The target is a proteinase inhibitor I42 chagasin domain-containing protein from Dyadobacter.

Target sequence: MKILIVVFGLLAWIGCHDESKDINLEIYEAEATWTNMLAVDGCSWHFSVASGDSTVSLLPDEASKVKIEKELGKSEDYYSFTKVRLKYSLTGAKATVPCGWGATGTFDEIKIVEIKKQ

Starting nanobody, numbered sequentially along its chain: EVQLVESGGGVVQPGGSLRLSCAASGFTGTFPASYWYRQAAGIERELIASITSGGYTRYADSVKGRFTISRDNSENTMYLQMNSLRAEDTGLYYCVKLEAKDDGSRIFIKDKHWGQGTLVTVSS

This is the structural model for those sequences.
Amino acid sequence: MKILIVVFGLLAWIGCHDESKDINLEIYEAEATWTNMLAVDGCSWHFSVASGDSTVSLLPDEASKVKIEKELGKSEDYYSFTKVRLKYSLTGAKATVPCGWGATGTFDEIKIVEIKKQ
Amino acid sequence: EVQLVESGGGVVQPGGSLRLSCAASGFTGTFPASYWYRQAAGIERELIASITSGGYTRYADSVKGRFTISRDNSENTMYLQMNSLRAEDTGLYYCVKLEAKDDGSRIFIKDKHWGQGTLVTVSS
Repeated sequence: MKILIVVFGLLAWIGCHDESKDINLEIYEAEATWTNMLAVDGCSWHFSVASGDSTVSLLPDEASKVKIEKELGKSEDYYSFTKVRLKYSLTGAKATVPCGWGATGTFDEIKIVEIKKQ
Repeated sequence: EVQLVESGGGVVQPGGSLRLSCAASGFTGTFPASYWYRQAAGIERELIASITSGGYTRYADSVKGRFTISRDNSENTMYLQMNSLRAEDTGLYYCVKLEAKDDGSRIFIKDKHWGQGTLVTVSS
């Protein structure tokens, strides 16, 4: 019995290891909370997304605000938490939001693909 | 019906101290934030201190280092300890509480409650 076939199979298997990246990772899907915390010295309207032991804050671009208003109604409160499911992409920009006592928050801007009230 | 009752106001000399209290009753929701406002004659109400249900506090620059907001969780009572009082601290002091409700999918403001105020006079 000849070992030559096993060596060829091993080399072919190594050469066939796929290094490709999953390019569809540009669209994220997450449970989030559409949040206003001005009343408690936090920031005005933003998405809060759990990330391990912490939270990440995200801000909608202007076009995405239309989708938020259509699904959730007007965002006029200064203490509010609404559970949603988001599909979104990062715009690559930072946006700002007013926070309590005249401070300003700076967070990643997103483009919303889909938002659903939970 | 929610009622907020302030007490502890009075007349004090500059450099003196006062402790204000605010007792809440008649509520069905929770209070995520509570505030002290003051109003001097001819001036709009000024937010001077806030405390969250998590215990985080904030102060206006005009009172920072002199005033301390606190609460007693067991008695639904909020306090404002005022030290090193100045003539500029004279005014009507209001307790304000936000009442929130949770309907299972959303937390929102049910109501914003104001007390009647307690007068603080700092006279030289």

All structures and binding outcomes here are computed predictions, not assay results.

Problem. The starting design is the first baseline and has no reliably modelled pose, so its contacts are unknown. How does T30->I + Y59->D, in CDR1 and CDR2, compare?

Solution. Predicted binding is far stronger, and this candidate becomes the baseline. I30 makes no consistent contact and D59 only grazes target W101, so their contacts do not explain the gain or apportion it.

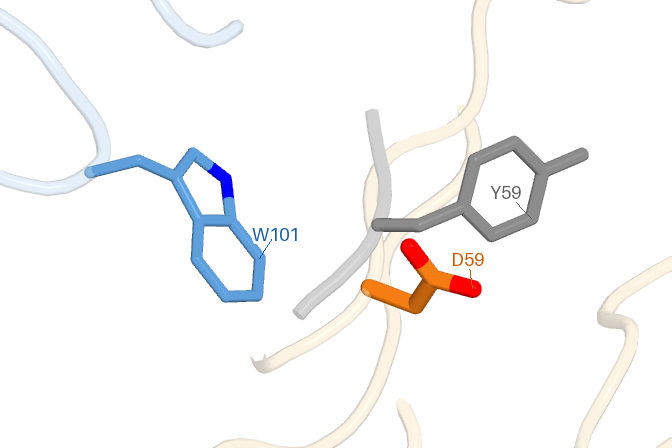
Y59->D near target W101, with the old side chain gray, the new one orange and target residues blue. Dashes in these pictures mark polar contacts in a single prediction; the text goes by what most predictions agree on, which may be fewer bonds.

Problem. In CDR3, I109 rests against target D77, Y78 and Y79, and its backbone hydrogen-bonds to D77 and the Y79 backbone. What does I109->L do?

Solution. Predicted affinity decreases. Leucine retains only the packing with target D77 and Y78. Binder R58 also loses its salt bridge to target D41, and binder I107 its hydrogen bond to target S80. Isoleucine's beta branch may favor the extended backbone these bonds need.

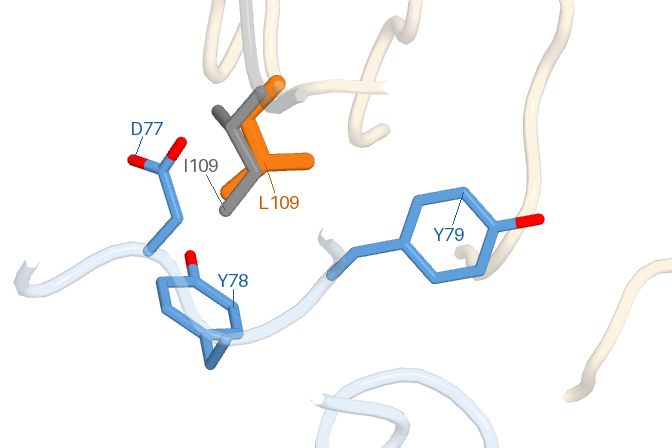
I109->L beside target D77, Y78 and Y79.

Problem. In CDR2, R58 lies against target D41 and W101 and forms a salt bridge with D41, while D59 grazes W101. How does R58->W + D59->F fare?

Solution. It is far inferior by the score, with no reliable pose. Neither aromatic side chain can form a salt bridge, a plausible cause, though the replacements are not separated.

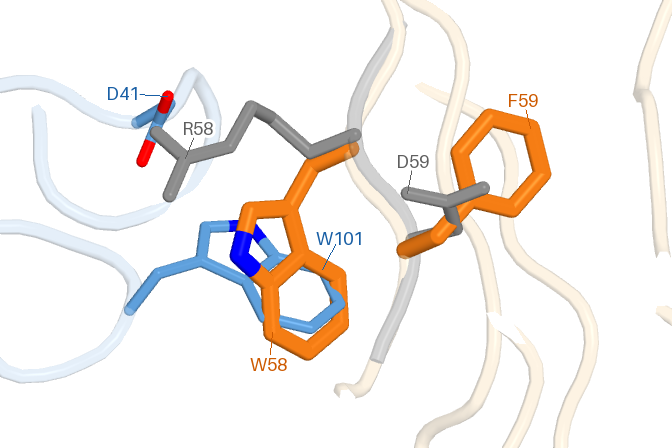
R58->W + D59->F overlaid on the baseline pose, with target D41 and W101.

Problem. Binder D59 brushes target W101, and binder I109 lies along target D77 to Y79. What follows from D59->Y + I109->L?

Solution. Predicted binding is much weaker. Y59 still only brushes W101, while L109 keeps its Y78 packing and Y79 backbone bond. Binder S50 and L98 gain contacts with target D41 and A39, respectively, but the R58 salt bridge and the I107 bond to target S80 vanish again. The drop exceeds that of I109->L alone, suggesting that aspartate suits position 59 better than tyrosine.

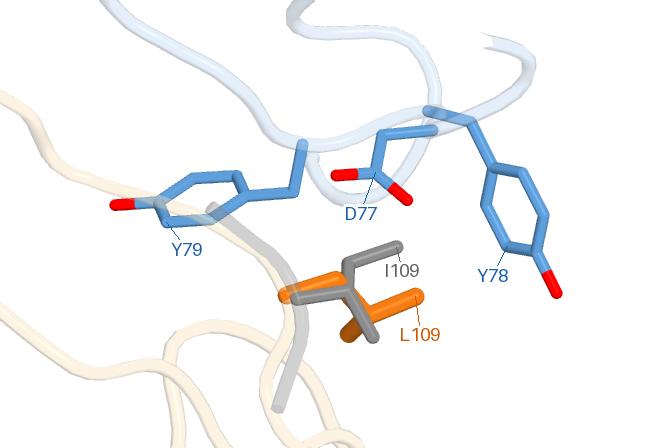
The I109->L replacement with target D77, Y78 and Y79.

Problem. Binder R58 pairs with target D41. In CDR3, I107 sits against target Y79 and F81, its backbone hydrogen-bonding to S80 and F81. What is the effect of R58->H + I107->D?

Solution. The pair is predicted to impair binding greatly, and no dependable pose emerges. Mostly neutral histidine is probably a poor partner for D41, and aspartate puts a charge beside aromatic rings. Either could be responsible.

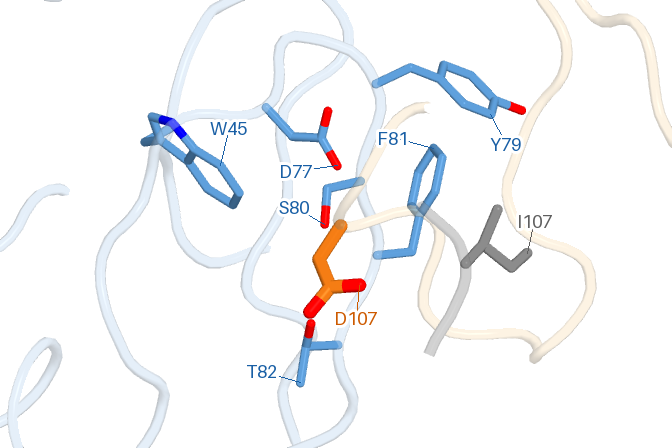
I107->D overlaid on the baseline pose, near target Y79, S80 and F81.

Problem. In CDR2, Y56 leans against target D41. How does Y56->R compare?

Solution. Predicted affinity increases greatly, and this candidate becomes the baseline, retaining I30 and D59. R56 keeps the packing and adds a salt bridge to D41 alongside that of binder R58. A second positive charge at this carboxylate likely explains the gain.

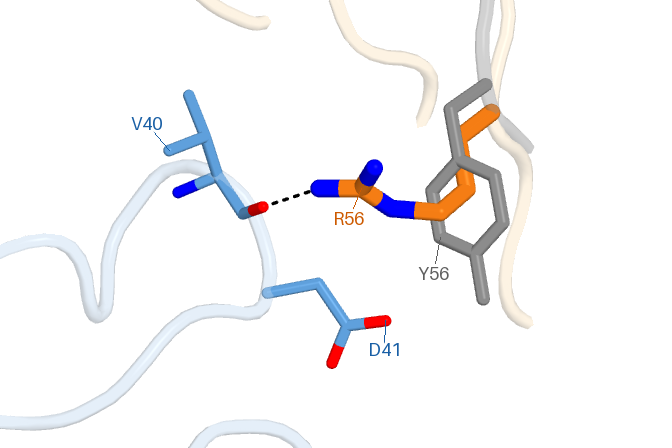
Y56->R beside target V40 and D41.

Problem. In CDR1, Y35 hydrogen-bonds to the backbone of target A39. What happens with Y35->A?

Solution. Predicted binding is far weaker, and the pose becomes uncertain. Alanine lacks both the hydroxyl and the ring that positions it, so it probably removes an anchor and leaves a gap.

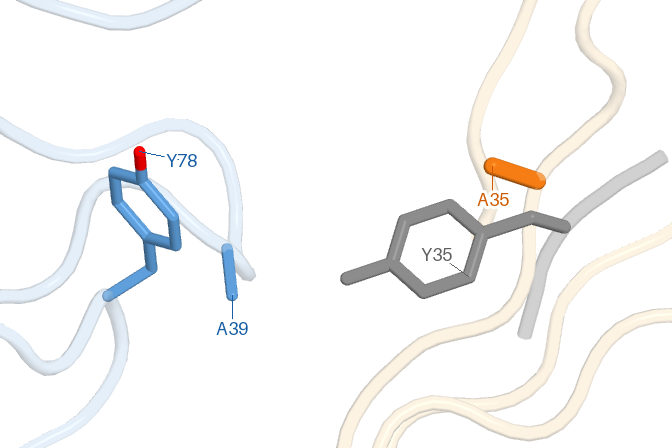
Y35->A near target A39 and Y78.

Problem. T52 in CDR2 contacts target V40, while S105 in CDR3 skims target F81, T82, K83, K117 and Q118. How does T52->V + S105->G fare?

Solution. This candidate is far inferior by the score. V52 still meets V40, and G105 skims only F81 and K83. Binder S50 gains a hydrogen bond to target D41, but both salt bridges disappear, and binder R106 leaves target T82. Losing threonine's hydroxyl or adding glycine's flexibility might shift the loops.

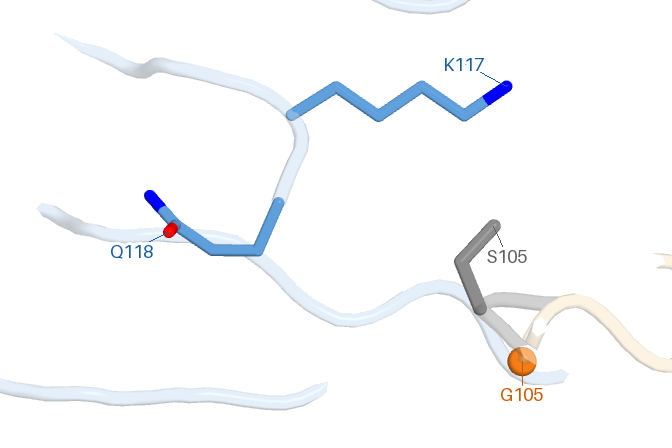
S105->G near target K117 and Q118.

Problem. Binder Y35 bonds to the target A39 backbone, and binder I109 rests on target D77 to Y79. What does Y35->W + I109->R do?

Solution. Predicted affinity decreases sharply, and the nanobody cannot be placed reliably. Tryptophan is bulkier and lacks the hydroxyl, while arginine substitutes a long, charged chain for a compact nonpolar one. Both may disrupt the fit.

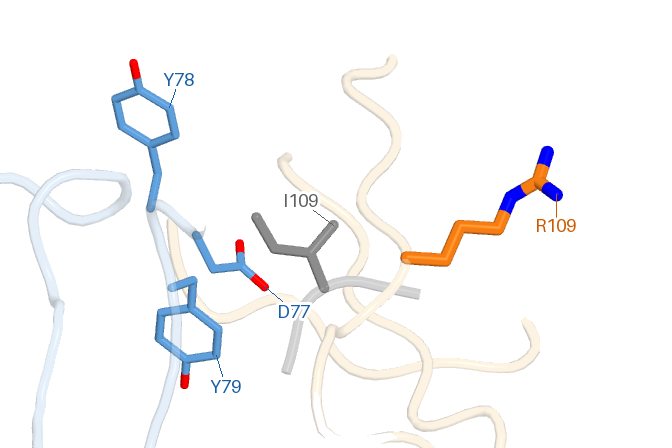
I109->R beside target D77, Y78 and Y79.

Problem. In CDR1, P32 sits against target Y79. What is the effect of P32->I?

Solution. It is predicted to impair binding substantially. I32 still meets Y79, but binder L98 loses target Y78 and binder I109 loses target D77. Proline's compact, rigid ring may shape CDR1 so that CDR3 can settle beside it.

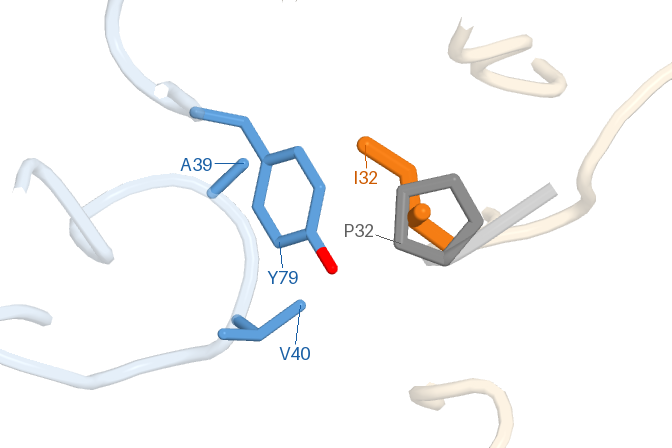
P32->I with target A39, V40 and Y79.

Problem. Binder R58 engages target D41 and W101, and A100 in CDR3 touches target Y79. How does R58->G + A100->K compare?

Solution. Predicted binding is much weaker. K100 keeps the Y79 contact, but G58 hardly reaches D41 or W101. Although binder S50 gains contacts with both, the R56 salt bridge goes too, and CDR3 loses contacts with target D77 and S80. Removing arginine is a likely cause, but the larger lysine may contribute.

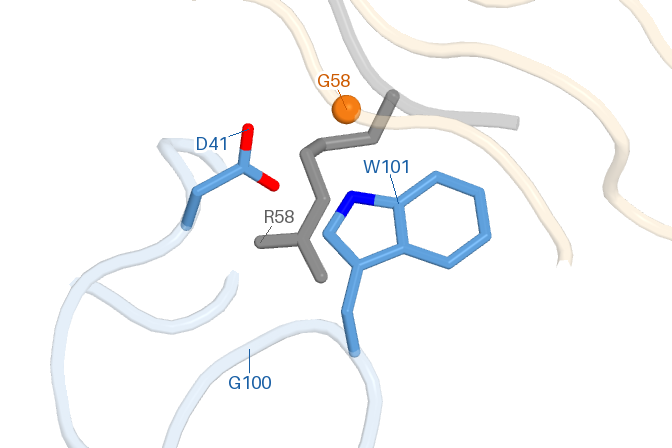
R58->G near target D41, G100 and W101.

Problem. In CDR3, R106 lies against target T82. What follows from R106->W?

Solution. The candidate is far inferior by the score and has no dependable pose. Arginine's charge or flexible reach may matter, though the T82 contact alone does not explain so large a loss.

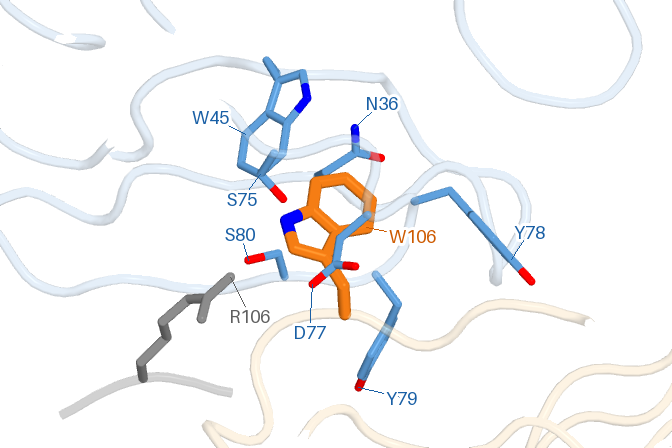
R106->W overlaid on the baseline pose, with target residues including W45, D77 and Y79.

Problem. In CDR3, L98 nestles against target Y78. What happens with L98->F?

Solution. Predicted affinity decreases steeply. F98 contacts target A39 instead, binder I109 also loses Y78, and both salt bridges to target D41 break. The larger ring probably wedges the interface out of alignment.

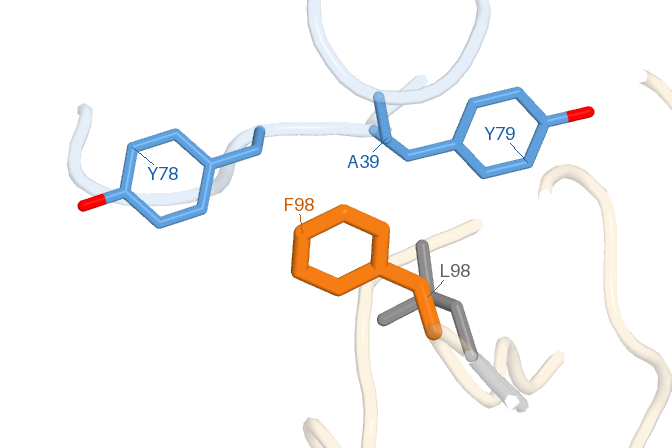
L98->F among target A39, Y78 and Y79.

Problem. The baseline's R106 still contacts target T82. How does R106->L fare?

Solution. Predicted binding is far weaker, again without a reliable pose. Since aliphatic and aromatic replacements both lose, bulk alone is an unlikely explanation, and this position may need arginine's polarity or length.

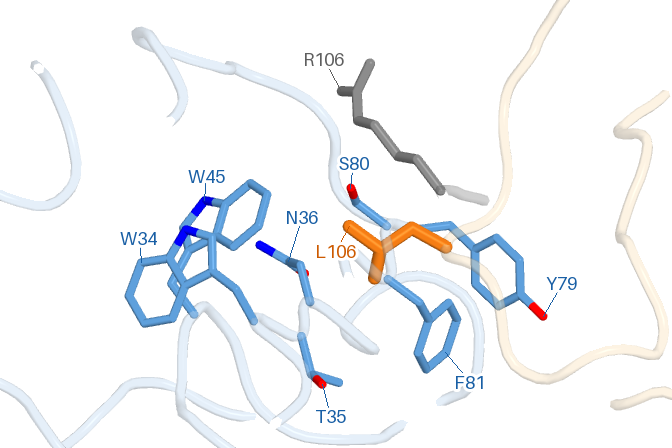
R106->L overlaid on the baseline pose, with target residues including W45, Y79 and F81.

Problem. Binder P32 rests on target Y79. What does P32->L do?

Solution. It is predicted to impair binding greatly. L32 keeps the Y79 contact, but binder I109 loses target D77, as with P32->I. Both results suggest that proline's shape matters beyond its nonpolar surface.

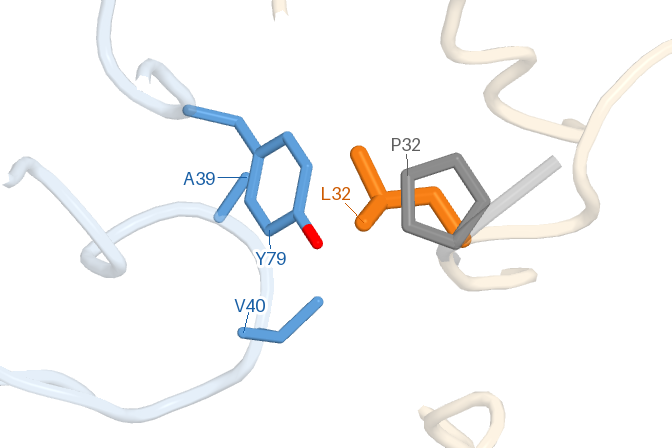
P32->L with target A39, V40 and Y79.

The best candidate in the series carries T30->I + Y56->R + Y59->D, with a confidently modelled interface and far stronger predicted binding than the start.

Its sequence: EVQLVESGGGVVQPGGSLRLSCAASGFTGIFPASYWYRQAAGIERELIASITSGGRTRDADSVKGRFTISRDNSENTMYLQMNSLRAEDTGLYYCVKLEAKDDGSRIFIKDKHWGQGTLVTVSS

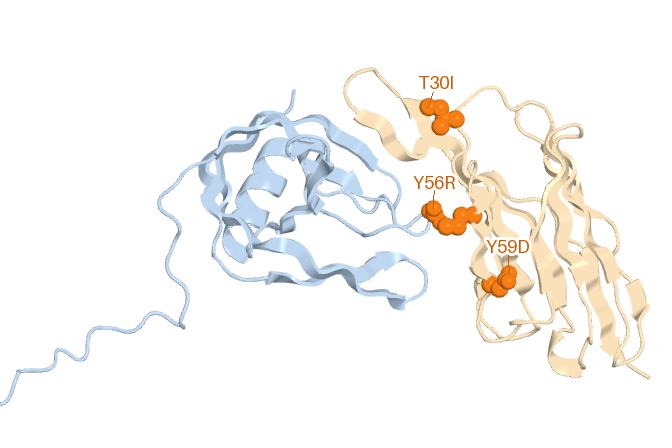
The whole final complex, with the target pale blue, the binder pale orange and side chains that differ from the start as orange spheres.

The predictions favor a binder that meets target D41 with positive charge, through arginines at 56 and 58. Nearby, binder L47, S50 and R58 engage target W101, and binder T52 meets target V40. Aspartate appears preferable to tyrosine at 59 despite little contact, while the contribution of I30 is never isolated.

Along target D77 to F81, the predictions favor closely fitted nonpolar side chains: binder P32, L98, A100, I107 and I109, with I107 also supplying backbone hydrogen bonds. They also favor tyrosine at 35, bonding to the target A39 backbone, and arginine at 106, beside target T82.

Single replacements argue against alanine at 35, phenylalanine at 98, hydrophobic residues at 106, branched chains at 32 and even leucine at 109. Paired replacements caution, less conclusively, against removing R58 or placing charges at 100, 107 or 109. Retaining a local contact is not enough in these models, since even a conservative replacement can cost a salt bridge elsewhere.